Q: The target is a bacterial PEP-utilising enzyme mobile domain-containing protein: MRFTGVPAEPPPPVSGGETLRGWAAGVGRSTGRARALTEPDPGAIAEGEVLVARATDSSWTPVFLRAGGIVVERGGPLSHAAVVARELGVPAVLNVPAATAALDGRLVTVDGDRGEVVIHREPS

The starting nanobody is: QVQLVESGGGLVQPGGSLRLSCAASGFALTDYATGWFRQDPGKEREFVAALTRILGIPAYADSVKGRFTISRDNAKNTLYLQMNNPKPEDTAVYYCARAATLRAARTPGGIDYWGQGTQVTVSS

The predicted pose of the binder on its target:
Amino acid sequence: MRFTGVPAEPPPPVSGGETLRGWAAGVGRSTGRARALTEPDPGAIAEGEVLVARATDSSWTPVFLRAGGIVVERGGPLSHAAVVARELGVPAVLNVPAATAALDGRLVTVDGDRGEVVIHREPS
Amino acid sequence: QVQLVESGGGLVQPGGSLRLSCAASGFALTDYATGWFRQDPGKEREFVAALTRILGIPAYADSVKGRFTISRDNAKNTLYLQMNNPKPEDTAVYYCARAATLRAARTPGGIDYWGQGTQVTVSS
């Protein structure tokens, strides 16, 4: 059984831990390099990397098609991002405040079932 | 009793067009990701295009982008592949395929049902 539910309200702002929390989009887990984008440019993300954005709409679908995981600062379980990520079968965590600042360039695991984004310490 | 029945294959000239059809029964196209694969003799089946279940978001293999268009008619429960400007390397047996998600539909291992296939031959 797969859960797509999230808490009734947004999680609190992240205060500096190794894990960020948000609303689950219910489609598994993926690990990759996070790329924070302000514009829907599919050329700015390598195939399988983690897309991080403040908000998305239908113009972002080409970027979603390349992404191995998705993190969005604003959005709930019924948002366009949640529906599209589930449609594509790509792990997503939504409503993660400050995600673009916290995650860009980092190696992360997006857990769409638990609504968690784990920031990994990299070797050396 | 899930069935996928392809039709519309045949001989086509380079630069021409051909439309493949896949009549689905035993399930609604809006409940699954569906798409097309193709296979040369002696090779593995290769992803061509697929649609997501609810929104119908298309994804294409790079080799066919801009030339092929996937679509469906939900009332007829029929999936289509419009092949414009075909090339000799598009010669293959084309298979209609079903998967749980678009991510699963991109590889043969993610497919739960296949059609019988229809031959497309691009002469030159």

A: All structures and binding effects here are computed predictions, not experimental measurements.

Q: Numbering each chain sequentially, true or false: the nanobody variant L55Y/I57F/R106N binds less tightly than the start.

A: True, it is predicted to bind less tightly, so the start remains the reference, our best design so far. In the binder's CDR2 loop, L55 makes a backbone hydrogen bond to target E87, and I57 rests against target T61 and V84. In CDR3, R106 forms a salt bridge with target E47. The variant has no reliable placement, and no single mutation can be blamed.

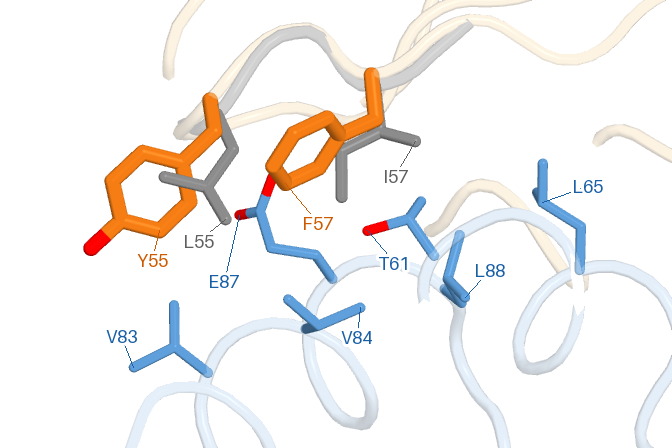
I57F and L55Y overlaid on the earlier pose near target T61, V84 and E87, with old side chains gray, new ones orange and target residues blue. Each close-up shows one of several predicted models, with close polar atoms joined by dashes; the discussion ignores those that don't recur across predictions.

Q: How does R103N stack up against the reference?

A: Far ahead in predicted binding, and it becomes the reference. This CDR3 position keeps its main-chain hydrogen bond with target L88, while its packing moves from target G89 to L88. The shorter, neutral asparagine may fit better where the target's helix ends.

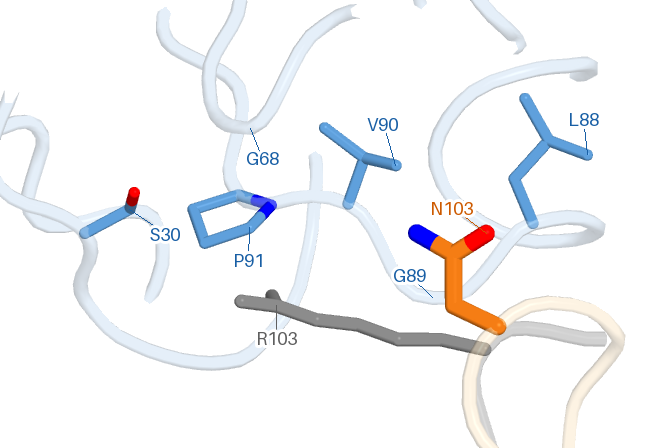
R103N beside target L88, G89, V90 and P91.

Q: Would T52N/R53Q/L55G strengthen the binder's grip?

A: No, the modelled grip is much weaker. In the reference, binder T52 and L55 hydrogen-bond to target E87, which R53 grazes, and L55 also leans on target V83. The variant cannot be placed with confidence. Disturbing the loop around E87 is a plausible cause.

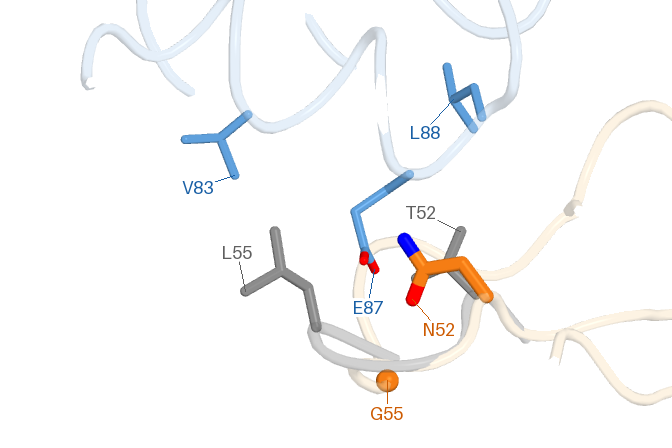
T52N and L55G overlaid on the earlier pose, with target V83, E87 and L88.

Q: Is T107D something I'd regret ordering, binding-wise?

A: Not really; predicted binding is about unchanged, and the reference stays. Neither threonine nor aspartate at this CDR3 position makes lasting contact with the target.

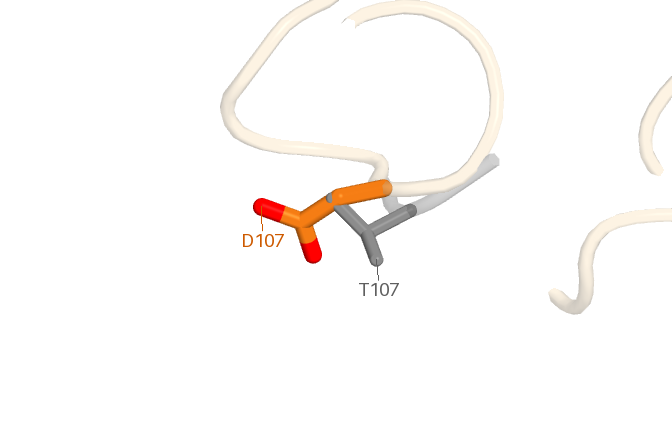
T107D, with no target residue close enough to draw.

Q: True or false: T52A binds less tightly than the reference.

A: True, according to the prediction. Binder T52 sits against target E87 and hydrogen-bonds to it, whereas alanine hardly reaches it. Threonine's hydroxyl is a good partner for a carboxylate, so removing it probably explains the drop.

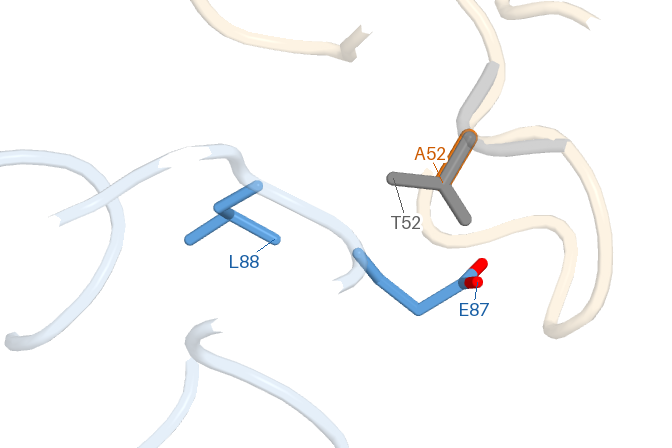
T52A beside target E87 and L88.

Q: How does I54M/P58V/T101L compare with the reference?

A: Roughly level in computed binding, so it is not kept. Binder M54 retains the packing and backbone hydrogen bond to target E87, V58 still skims target L65, and L101 still meets target G89. Elsewhere, binder L55 and N103 stop packing against target V83 and L88, respectively, with no evident net cost.

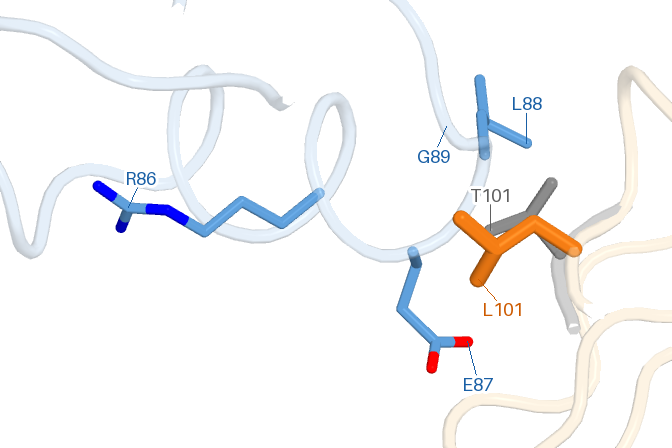
T101L near target R86, E87, L88 and G89.

Q: Would I54L/I57F/R106Y tighten the hold on the target?

A: No, it is expected to loosen it greatly, and no trustworthy pose emerges. In the reference, binder I54 engages target E87, I57 lies against target T61 and V84, and R106 bonds to target E47 and the L65 backbone. Both variants containing I57F fare poorly, but both also replace R106, so the causes stay entangled.

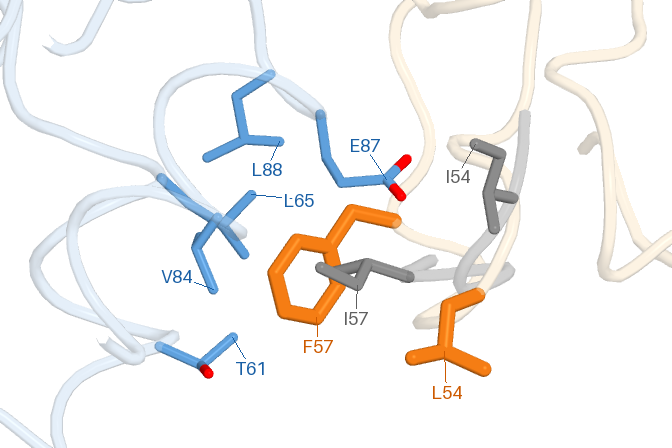
I57F and I54L with target T61, L65, V84, E87 and L88.

Q: Would I regret ordering I54R/T101Y/N103G?

A: Probably; predicted binding gets far worse. Binder I54, T101 and N103 normally touch target E87, G89 and L88, respectively, and the variant's position is uncertain. Larger side chains might crowd this stretch, or glycine might slacken CDR3, but this round cannot separate those ideas.

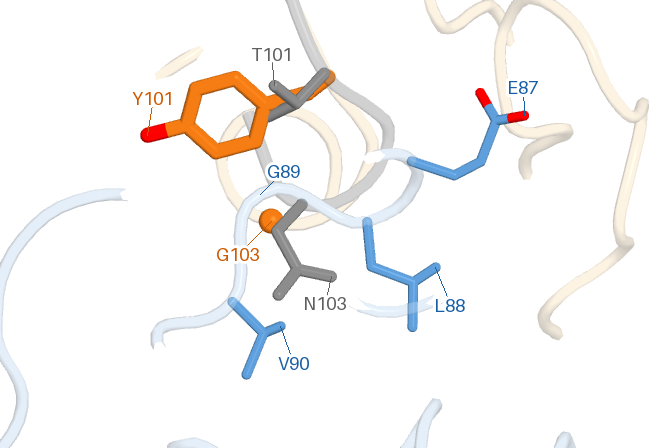
T101Y and N103G near target E87, L88, G89 and V90.

Q: True or false: R53Y binds less tightly than the reference.

A: True, modelled binding is weaker. Binder R53 only brushes target E87, while tyrosine lies against it and adds a backbone hydrogen bond. Binder I57 also gains contact with target L65, and binder T101 with target L88. These gains do not explain the result.

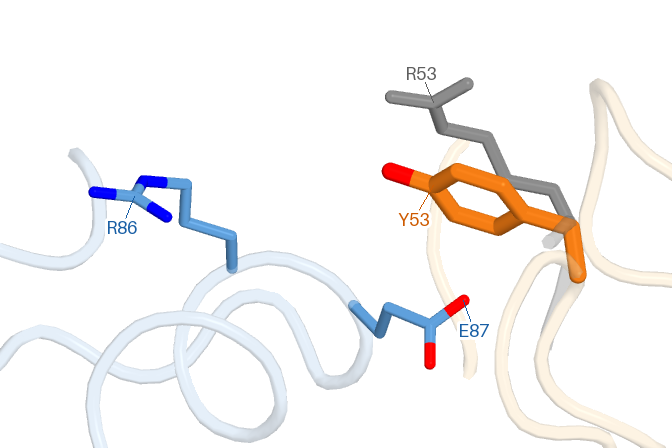
R53Y beside target R86 and E87.

Q: Where does I57Y stand against the reference?

A: Far behind in predicted binding, with no dependable pose. Binder I57 nestles against T61 and V84 on the target's helices. This lone mutation suggests that a large ring with a polar tip fits poorly where a branched aliphatic side chain sits well.

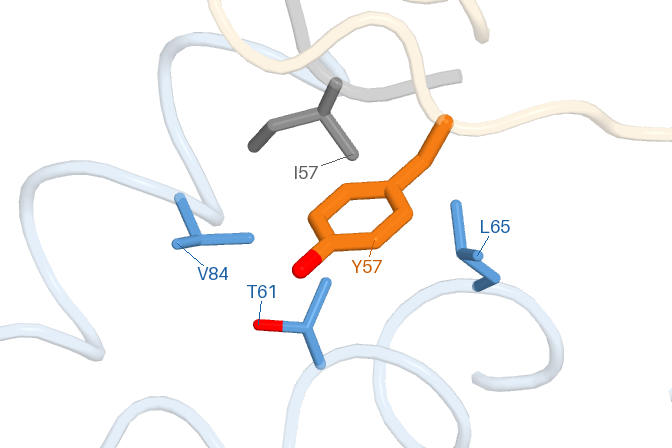
I57Y with target T61, L65 and V84.

Q: Would G56R/T101R/R106D strengthen the grip?

A: No, the computed grip weakens sharply, and the binder's placement is unresolved. Before the change, binder G56 just reaches target E87, T101 meets target G89, and R106 bonds to target E47 and the L65 backbone. Aspartate could repel E47, or the new arginines could be too bulky, but neither effect is isolated.

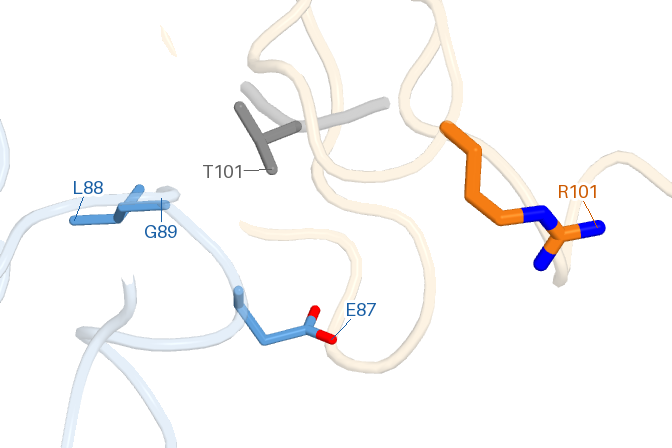
T101R overlaid on the earlier pose near target E87, L88 and G89.

Q: Is P58T/A100K/T107D an order I'd regret?

A: No, it improves predicted binding and becomes the reference, alongside R103N. Binder position 58 skims target L65 before and after, while positions 100 and 107 make no stable contact. Elsewhere, binder I57 and T101 gain packing against target L88, and binder R106 loses its salt bridge to target E47. The benefit may be indirect, through loop shape, and no one mutation can take the credit.

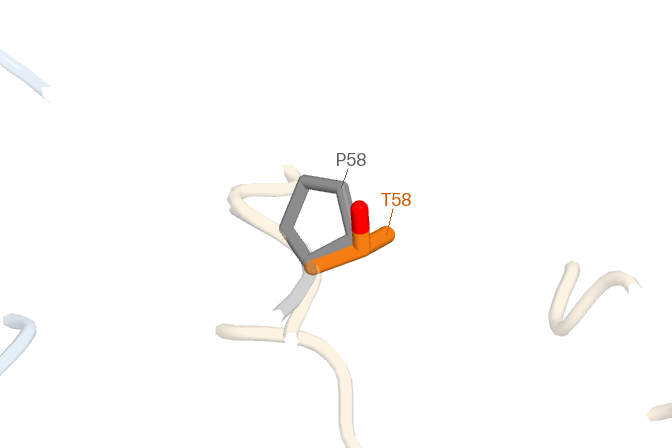
P58T, with no target residue near enough to show.

Q: True or false: I57V binds less tightly than this new reference.

A: True, it is expected to bind less tightly. Binder I57 now spans target T61, V84 and L88, whereas valine, one carbon smaller, keeps only T61. Isoleucine seems to supply the reach needed to cover this largely hydrophobic patch.

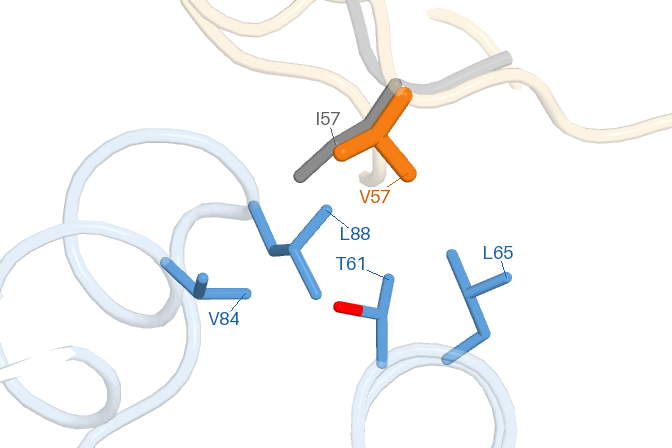
I57V with target T61, L65, V84 and L88.

Q: How does L55N/T101S/L102I measure up?

A: Far behind the reference in modelled binding, without a convincing pose. In the reference, binder L55 contacts target V83 and E87, and T101 contacts target L88 and G89. Binder L102 rests on target L88 and shares a main-chain hydrogen bond with E87. Lost or reshaped nonpolar packing at any of these positions could contribute.

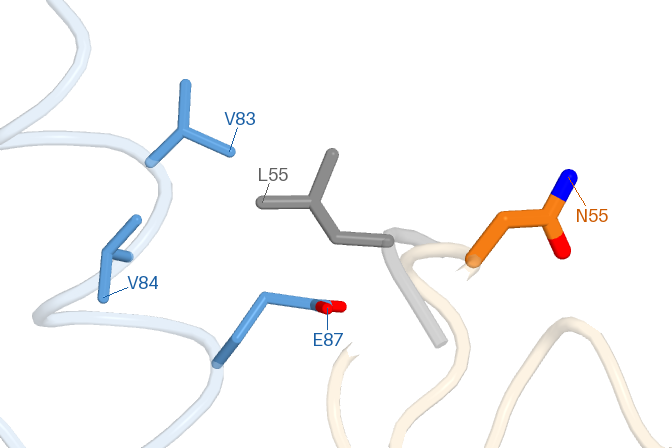
L55N overlaid on the earlier pose near target V83, V84 and E87.

Q: Would L102R give a firmer hold?

A: No, the predicted hold is far weaker. Arginine loses the leucine's contacts with target E87 and L88, and the binder shifts. Binder T101 leaves target L88 and G89, while binder N103 loses its main-chain bond to target L88 and comes against E87. The leucine appears to anchor CDR3.

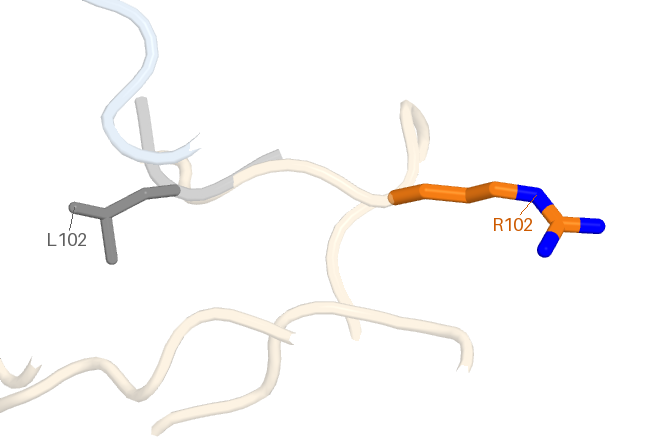
L102R with the old binder overlaid on the new pose and no target residue close enough to draw.

Q: Would I be sorry to order T30S?

A: Not really; computed binding stays about the same, and the reference stands. This CDR1 position has no persistent target contact with either side chain, so its methyl group probably matters little.

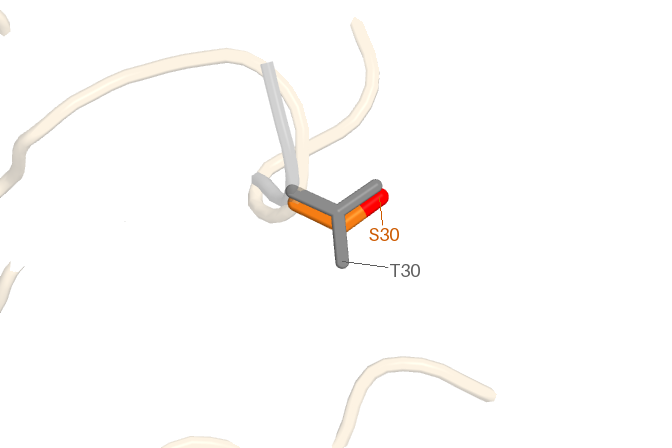
T30S, with no target residue within drawing range.

Q: True or false: L102D binds less tightly than the reference.

A: True, and by a large predicted margin. Binder L102 bonds to the backbone of target E87 and presses against L88, but with aspartate there is no credible pose. Since both charges fare badly here, hydrophobic contact with target L88 is likely what matters.

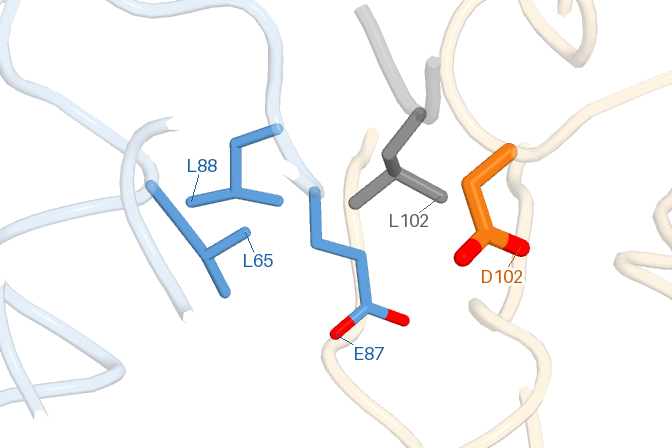
L102D near target L65, E87 and L88.

Q: How does R53G stack up against the reference?

A: Ahead in predicted binding, so it becomes the reference. Binder R53 scarcely meets target E87, whereas glycine makes a backbone hydrogen bond to it. Binder R106 meanwhile loses its bond to the backbone of target L65. Tyrosine at 53 also gains an E87 bond in an earlier reference yet fares worse, so that bond alone is not the explanation. Glycine may let the loop wrap around E87 with less strain or crowding.

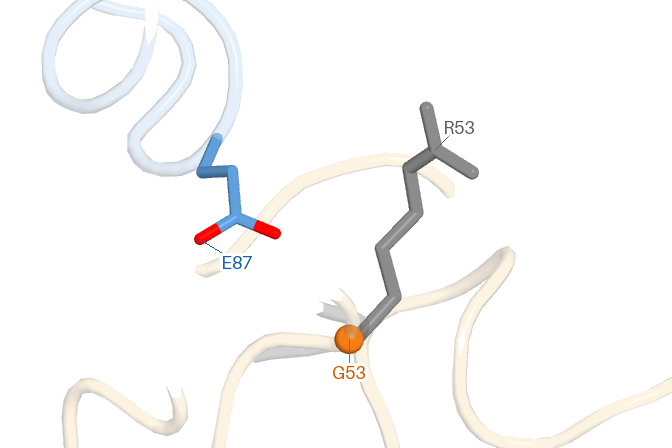
R53G beside target E87.

Q: Which design is best overall?

A: The one carrying R53G/P58T/A100K/R103N/T107D. It is predicted to bind far better than the start, with moderate confidence in the modelled interface.

Its sequence is: QVQLVESGGGLVQPGGSLRLSCAASGFALTDYATGWFRQDPGKEREFVAALTGILGITAYADSVKGRFTISRDNAKNTLYLQMNNPKPEDTAVYYCARAKTLNAARDPGGIDYWGQGTQVTVSS

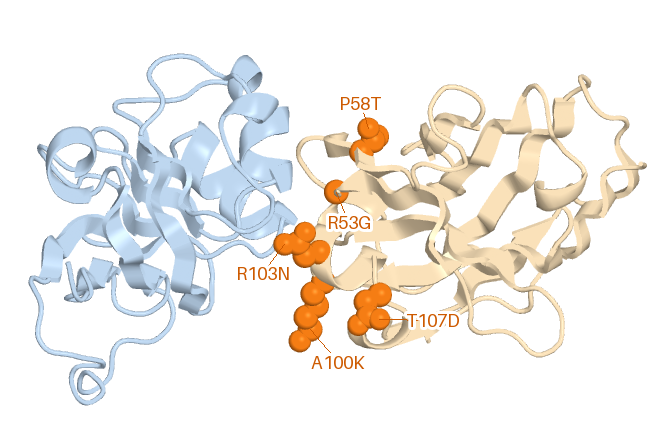
The whole final complex, with the target pale blue, the binder pale orange and side chains that differ from the start as orange spheres.

Q: What does this target want from a binder?

A: The predictions favor two loops gathered around the helix end at target E87 and L88. In CDR2, binder T52 and the backbones of G53, I54 and L55 hydrogen-bond to E87. Threonine is preferred over alanine at 52, and glycine over bulky residues at 53. Aliphatic side chains at 54 and 55 cover target V83, with L55 also reaching V84, while isoleucine at 57 spans target T61, V84 and L88.

In CDR3, they favor hydrophobic leucine at 102 and compact, neutral asparagine at 103, both lying against target L88 and bonding to the target's backbone. Binder T101 sits over target L88 and G89, and the starting salt bridge to target E47 appears dispensable.

They argue against removing the hydroxyl at binder position 52, putting tyrosine at 53 or 57, shortening 57 to valine, or placing either charge at 102.